Q: A tyrosine sits on a helix of the nitrogen-fixing NifU domain protein from Ectothiorhodospiraceae, among hydrophobic and charged neighbours. What does a 67-residue minibinder need to fit this site?

The target: MDDLYRDIILDHYRHPRRFGPVEHFPLRGEARNALCGDELQLGLALSGDRVSAMGFHGRGCAVCMAAASLCCERLPGTSAARLALWPAQLDAALKRNDDGLLPAPLEPLTLLRAYPARHRCVLLMAEALAEALAGRVHPDALAQ

The starting binder: MDLEELLKNNPEARRIFDRYVVKNPDRFTPETARRVIEEVVEEDSNLAFILMLFFDEALEYLRRRRQ

A model of the two together, with the target as the first chain:
């Protein structure tokens, strides 16, 4: 399992998915690590109660970019209510030596429990996601 | 866990790190590290993963060895 999870994360670093400008998404968030200059911008769209699409942009460490790529590829289809719990669950799963409460599509990120120096990089994605979900103002109010 | 700790318990990973990073220190810079990591992935994907995780520590390791 660890070899599989390592290969998945490395592939997302080498071949980022859903990387590009995010301003067209109705929900957006960003996070920044001021100490190293890492920046992450996340976009997401909802269809009903579920995530219909995600994308990310930015510059950051390899771990931050790989985690964002994995999330944007695998989280569409997840309910918004379940996704709202994800940032706190990811933090708990990384810091505790147990399986945590990660969504199953994100299980490869549990490999990073062994690398505490990299948890901040992974949590940038969680911070950007939490901001995006807190921003509930839809462009619908600007009606076309 | 830091880079030295991981390498001391893995002789094959140490050999590849020495070949790609230590013996060619000018190749492992912020601009070129992705290219080096992609070369390492063909021989040792675990070491490539470690280099991806500990990029800044590998740069600092090389900086100390040059002094």
């Amino acid at each position: 399992m660890d070899d599989l999870y390592r290969d998945i994360i490395l592939d997302h670093y080498r071949h980022p998915r859903r990387f590009g400008p995010v301003e067209h998404f109705p929900l957006r968030g960003e996070a920044r690590n001021a100490l190293c200059g890492d920046e992450l911008q996340l976009g997401l769209a909802l269809s009903g109660d579920r995530v219909s699409a995600m994308g990310f942009h930015g510059r950051g460490c390899a771990v931050c970019m790989a985690a964002a790529s994995l999330c944007c590829e695998r989280l569409p289809g997840t309910s918004a209510a379940r996704l709202a719990l994800w940032p706190a669950q990811l933090d708990a799963a990384l810091k505790r030596n147990d399986d945590g409460l990660l969504p199953a599509p994100l299980e490869p990120l549990t490999l990073l429990r062994a690398y505490p120096a990299r948890h901040r990089c992974v949590l940038l994605m969680a911070e950007a996601l939490a901001e995006a979900l807190a921003g509930r103002v839809h462009p619908d109010a600007l009606a076309q | 866990m830091d880079l030295e700790e991981l390498l001391k318990n893995n002789p094959e990973a140490r050999r590849i790190f020495d070949r790609y990073v230590v013996k060619n220190p000018d190749r492992f810079t912020p601009e070129t590290a992705r290219r080096v990591i992609e070369e390492v992935v063909e021989e040792d994907s675990n070491l490539a993963f470690i280099l991806m995780l500990f990029f800044d520590e590998a740069l600092e390791y090389l900086r100390r060895r040059r002094q």

A: Every structure and binding outcome here is computed, not measured. That tyrosine is target Y13, initially contacted by binder R34, I37 and M52. Binder F49, I50, L53 and F54 gather around target Y115.

Q: The first mutant is N46E+F55Q. Binder N46 hydrogen-bonds to target R6, while F55 has no lasting contact. True or false: predicted binding changes very little.

A: False; it improves, making this the running best. E46 still rests against target R6 without the hydrogen bond, and Q55 hydrogen-bonds to target Y13. That new polar partner may explain the gain, though neither swap is tested alone.

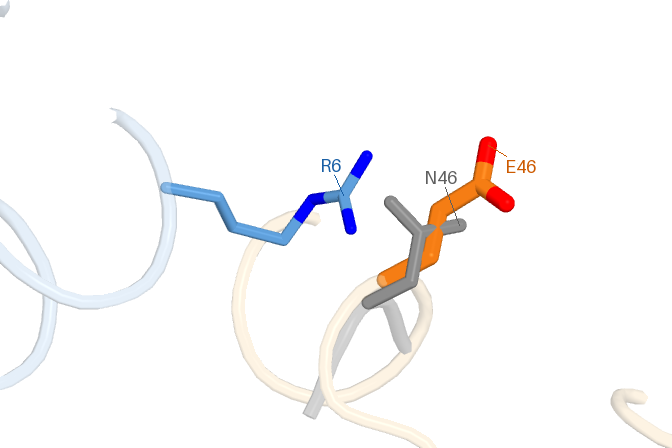
N46E beside target R6, with the old side chain gray, the new one orange and target residues blue. In every panel, a dashed line is a polar contact in that particular model; the text goes by what most predictions agree on, which may be fewer bonds.

Q: In binder helix 3, R35 has no steady partner and E38 lies against target R14. Which way does affinity move with R35A+E38D?

A: Upward, in the prediction, and both swaps carry forward. A35 stays out of contact, while D38 forms a salt bridge with target R14. The shorter acid plausibly places its charge better.

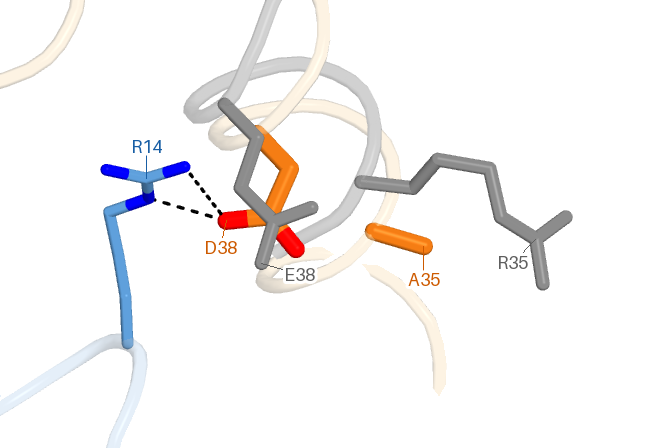
E38D and R35A, with target R14.

Q: Binder A33 grazes target Y13, and I37 packs against it. Where does A33P+I37A stand relative to the running best?

A: Far behind in predicted binding. Both new residues only brush that tyrosine. Alanine removes hydrophobic packing and proline may disturb helix 3, so either could be responsible.

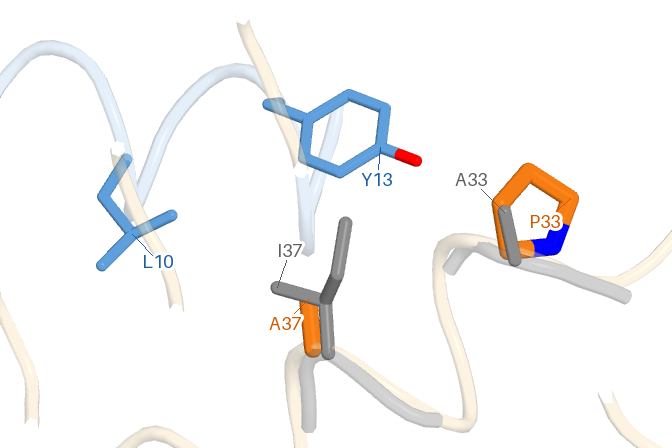
I37A and A33P, with target L10 and Y13.

Q: I37F+Q55M changes two partners of target Y13, one packing and one hydrogen-bonding. Is it true that binding hardly changes?

A: No, it is predicted to deteriorate. F37 reaches target L10, Y13 and R14, and M55 leans on Y13 without the hydrogen bond. Binder R34 and S45 also lose hydrogen bonds, suggesting that the extra bulk costs more than it supplies.

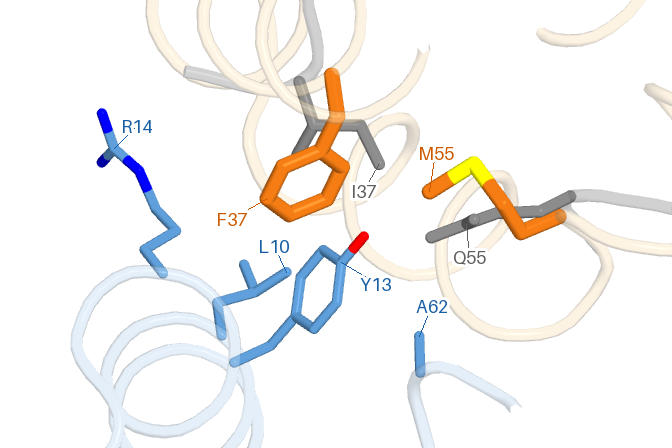
I37F and Q55M, with target L10, Y13, R14 and A62.

Q: Binder D38 pairs with target R14, and M52 covers target I9, L10 and Y13. Where does D38L+M52S send affinity?

A: Sharply downward, as modelled. L38 touches target Y13 and R14 but cannot form a salt bridge, and S52 retains only Y13. Binder I37 and Q55 lose their hold on that ring too. Lost charge pairing and hydrophobic cover probably both matter.

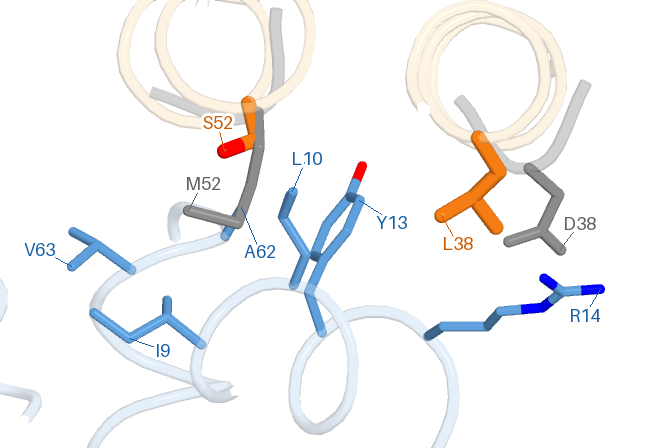
M52S and D38L, with target I9, L10, Y13 and R14.

Q: Binder V41 skims target L10 and R14, while E57 forms a salt bridge with target R118. How does V41Q+E57Y compare with the running best?

A: It is predicted to fall far behind. Q41 hydrogen-bonds to target D7 and meets L10, but Y57 finds no stable partner, and binder R34 loses its backbone hydrogen bond. The missing salt bridge is a likely contributor.

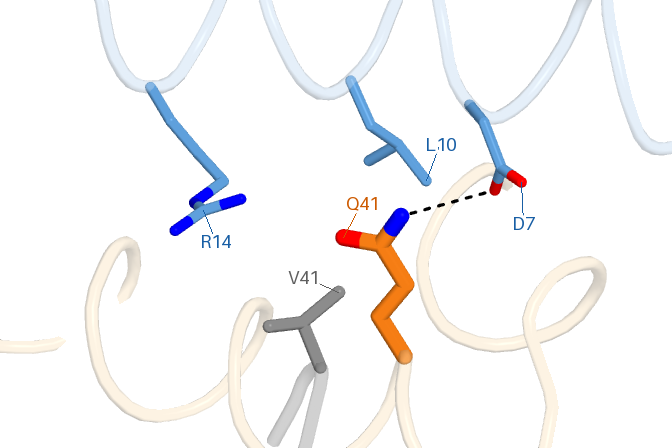
V41Q, with target D7, L10 and R14.

Q: Binder K8 makes no regular contact, and S45 hydrogen-bonds to target R6. True or false: K8E+S45K leaves binding much the same.

A: False; predicted binding improves, and this becomes the running best. K45 forms a salt bridge with target D7, while E8 remains off the interface. Lysine's reach and charge seem to suit that acid, although a contribution from E8 cannot be excluded.

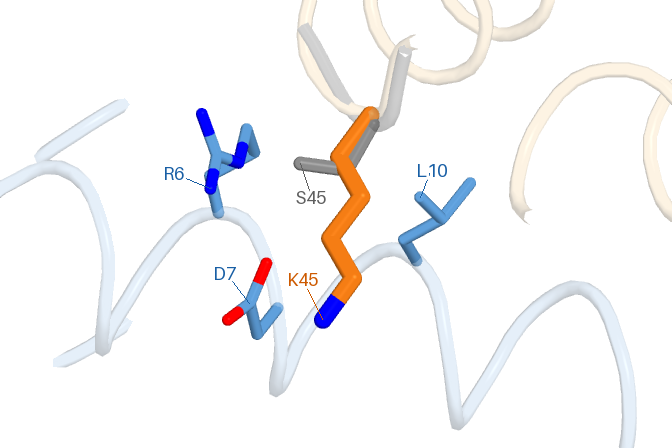
S45K, with target R6, D7 and L10.

Q: Binder I37 rests on target Y13, whereas L51 has no steady partner. Which direction does affinity take with I37V+L51F?

A: Downward, by prediction. V37 touches target Y13 and R14, and F51 stays unengaged. Binder K45 loses its salt bridge, and I50 and M52 lose some packing, perhaps because the larger ring shifts helix 4.

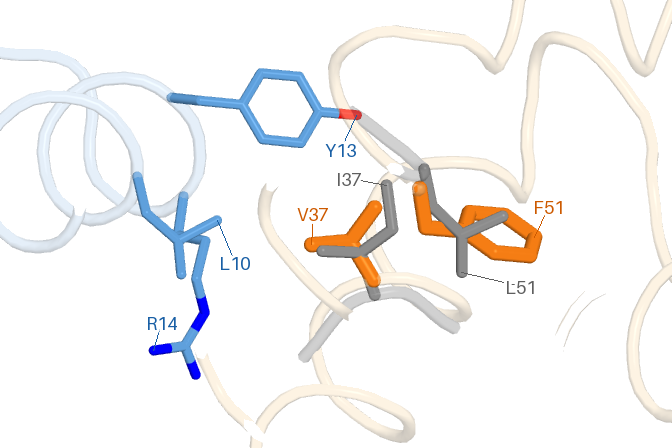
I37V and L51F, with target L10, Y13 and R14.

Q: R27D+I37V pairs the same shortening beside target Y13 with a swap at a loop residue outside the interface. Where does it stand?

A: Behind the running best in computed binding. V37 still meets target Y13 and D27 gains no partner, so the contacts do not explain the drop. Two setbacks sharing valine suggest that isoleucine's extra carbon is useful.

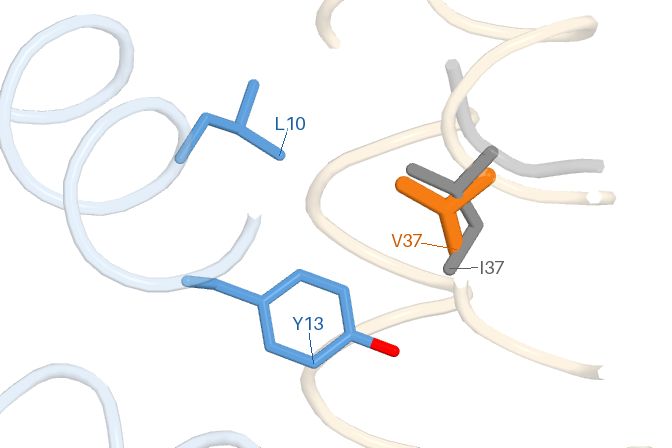
I37V, with target L10 and Y13.

Q: Binder K45 pairs with target D7. Binder L53 packs against target Y115 and R118, with a backbone hydrogen bond to the latter. True or false: K45R+L53R makes little difference.

A: False; modelled binding weakens. R45 keeps the salt bridge but approaches the positive target R14. R53 keeps its backbone bond but stops packing against target R118, and binder I50 and F54 leave Y115. Charge repulsion and looser packing could both contribute.

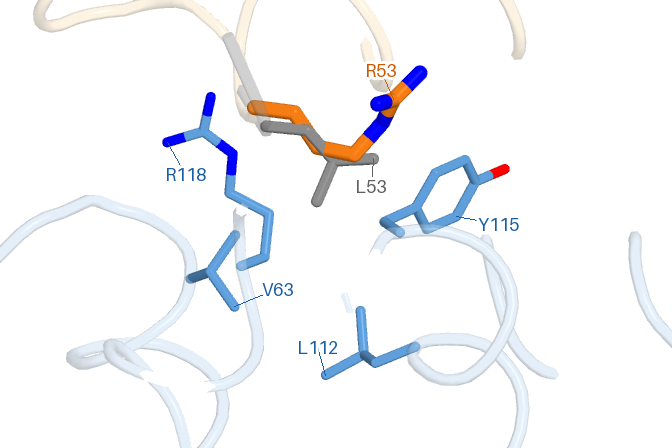
L53R, with target V63, L112, Y115 and R118.

Q: Binder I37 contacts target Y13, and E42 has no lasting contact. Which way does I37M+E42F move affinity?

A: Steeply downward, in the prediction. M37 still lies against the tyrosine and F42 finds no partner, leaving no clear explanation in the contacts. Flexible methionine might fit less well, or an unpartnered aromatic might be costly.

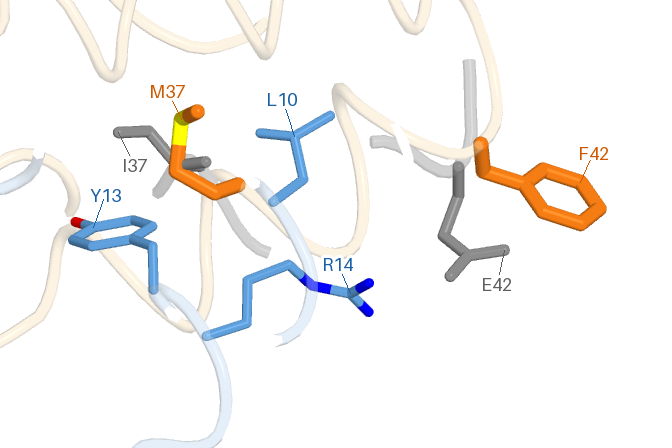
I37M and E42F, with target L10, Y13 and R14.

Q: Binder R34 lies along target Y13 and R14, and both its backbone and Q55 hydrogen-bond to Y13. Where does R34L+Q55V place against the running best?

A: Far behind, as predicted binding goes. L34 preserves the packing, but both hydrogen bonds disappear and V55 loses contact. Hydrophobic contact alone seems insufficient around this tyrosine.

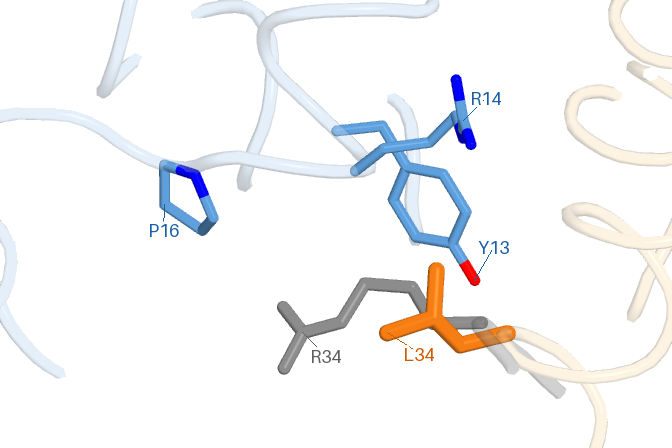
R34L, with target Y13, R14 and P16.

Q: Binder M1 brushes target Y115, while Q55 hydrogen-bonds to target Y13. Is it true that M1Y+Q55Y scarcely affects binding?

A: No, predicted binding deteriorates greatly. Y1 packs against target Y115 and Y55 against target A62, but Y13 loses its bonds to binder position 55 and the R34 backbone. A bulky ring apparently cannot reproduce glutamine's geometry.

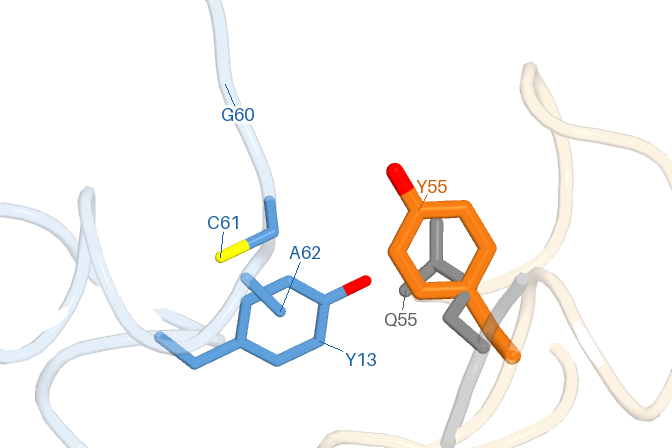
Q55Y, with target Y13, G60, C61 and A62.

Q: In the running best, V41 sits against target L10, and L53 against target Y115 and R118. What happens to affinity with V41A+L53S?

A: It is expected to drop sharply. A41 loses contact, and S53 holds target R118 but gives up Y115. Binder R34 also loses its backbone bond. The smaller side chains probably leave both hydrophobic patches underfilled.

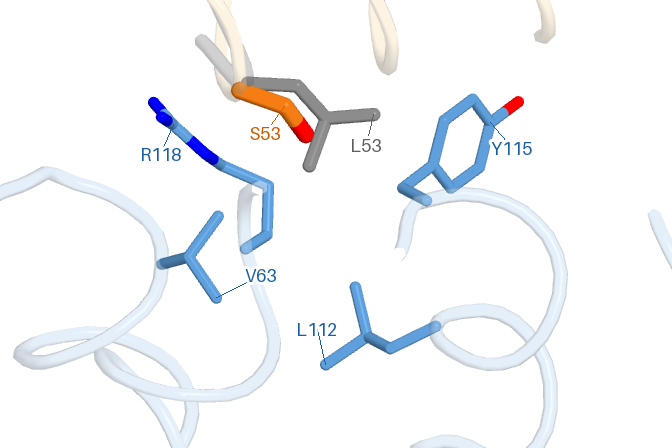
L53S, with target V63, L112, Y115 and R118.

Q: Binder M52 spans target I9, L10 and Y13, and Q55 bonds to that tyrosine. How does M52Y+Q55I stand against the running best?

A: Far behind, by prediction. Y52 trades target I9 for A62, I55 has no steady partner, and binder I37 comes off Y13. Crowding and the loss of glutamine's bond may outweigh the contacts gained elsewhere.

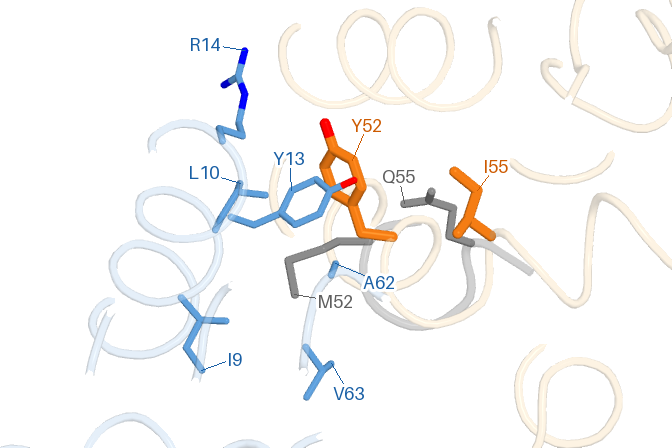
M52Y and Q55I, with target I9, L10, Y13 and A62.

Q: Binder E42 is unpartnered, and K45 pairs with target D7. True or false: E42L+K45P changes binding very little.

A: False; computed binding declines. L42 remains unengaged, and P45 only grazes target R6, D7 and L10. Losing the salt bridge is the simplest reading, though proline may also alter the backbone.

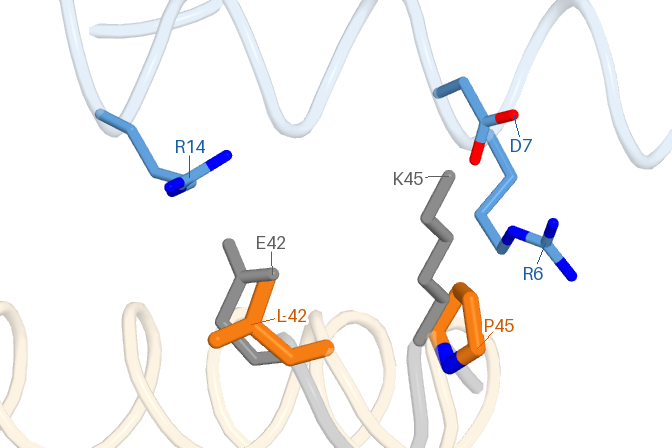
K45P and E42L, with target R6, D7 and R14.

Q: Binder F49 nestles among target R6, I9, L111 and Y115, while E42 has no regular contact. Which direction does E42D+F49L take affinity?

A: Downward, as modelled. D42 gains nothing, and L49 touches only target R6 and L10. Leucine probably lacks the ring's reach across this pocket.

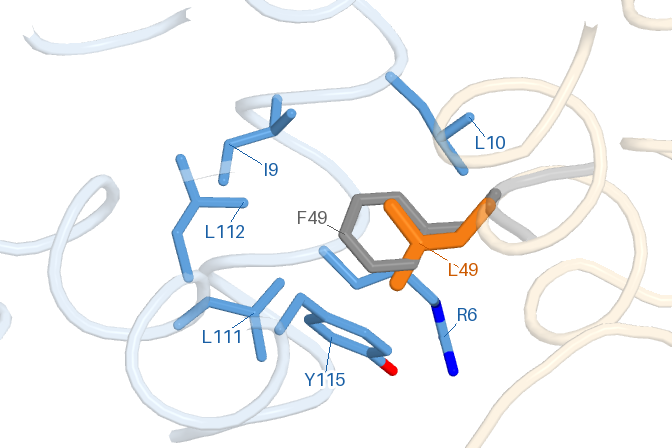
F49L, with target R6, I9, L10, L111 and Y115.

Q: Binder D38 forms a salt bridge with target R14, and E46 now just skims target R6. Where does D38W+E46Q stand?

A: Far behind the running best in predicted binding. W38 lies against target L10 and R14, while Q46 still skims R6. Aromatic packing appears a poor substitute for the charge pair, though the swaps are not separated.

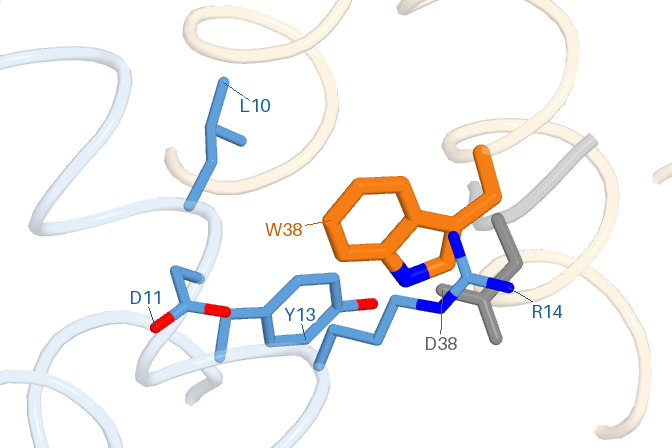
D38W, with target L10, D11, Y13 and R14.

Q: Which design is best overall?

A: The one carrying K8E+R35A+E38D+S45K+N46E+F55Q. It is predicted to bind far better than the start, with a confidently modelled interface.

Its sequence: MDLEELLENNPEARRIFDRYVVKNPDRFTPETARAVIDEVVEEDKELAFILMLFQDEALEYLRRRRQ

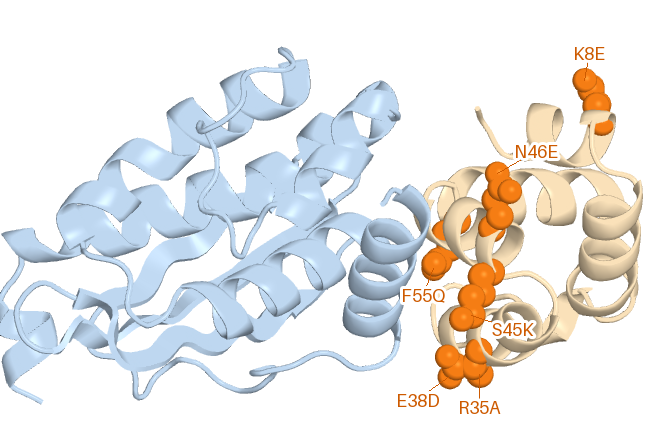
The final complex, with the target pale blue, the binder pale orange and side chains that differ from the start as orange spheres.

Q: What does this target want from a binder?

A: The predictions favor surrounding target Y13 with both packing and hydrogen bonds: binder I37 and M52 for hydrophobic fit, R34 for packing and a backbone bond, and Q55 as a polar partner. Around target Y115, they favor an aromatic at binder position 49 and hydrophobic I50, L53 and F54, while binder V41 covers target L10. Complementary charges complete the interface, with binder D38, K45 and E57 facing target R14, D7 and R118, respectively.

Because the swaps come in pairs, individual preferences remain inferences. Still, the predictions disfavor mutants that replace the isoleucine at binder position 37, shrink 49, 52 or 53, put hydrophobic or aromatic side chains at 55, introduce proline into the contacting helices, or give up a salt bridge for bulk.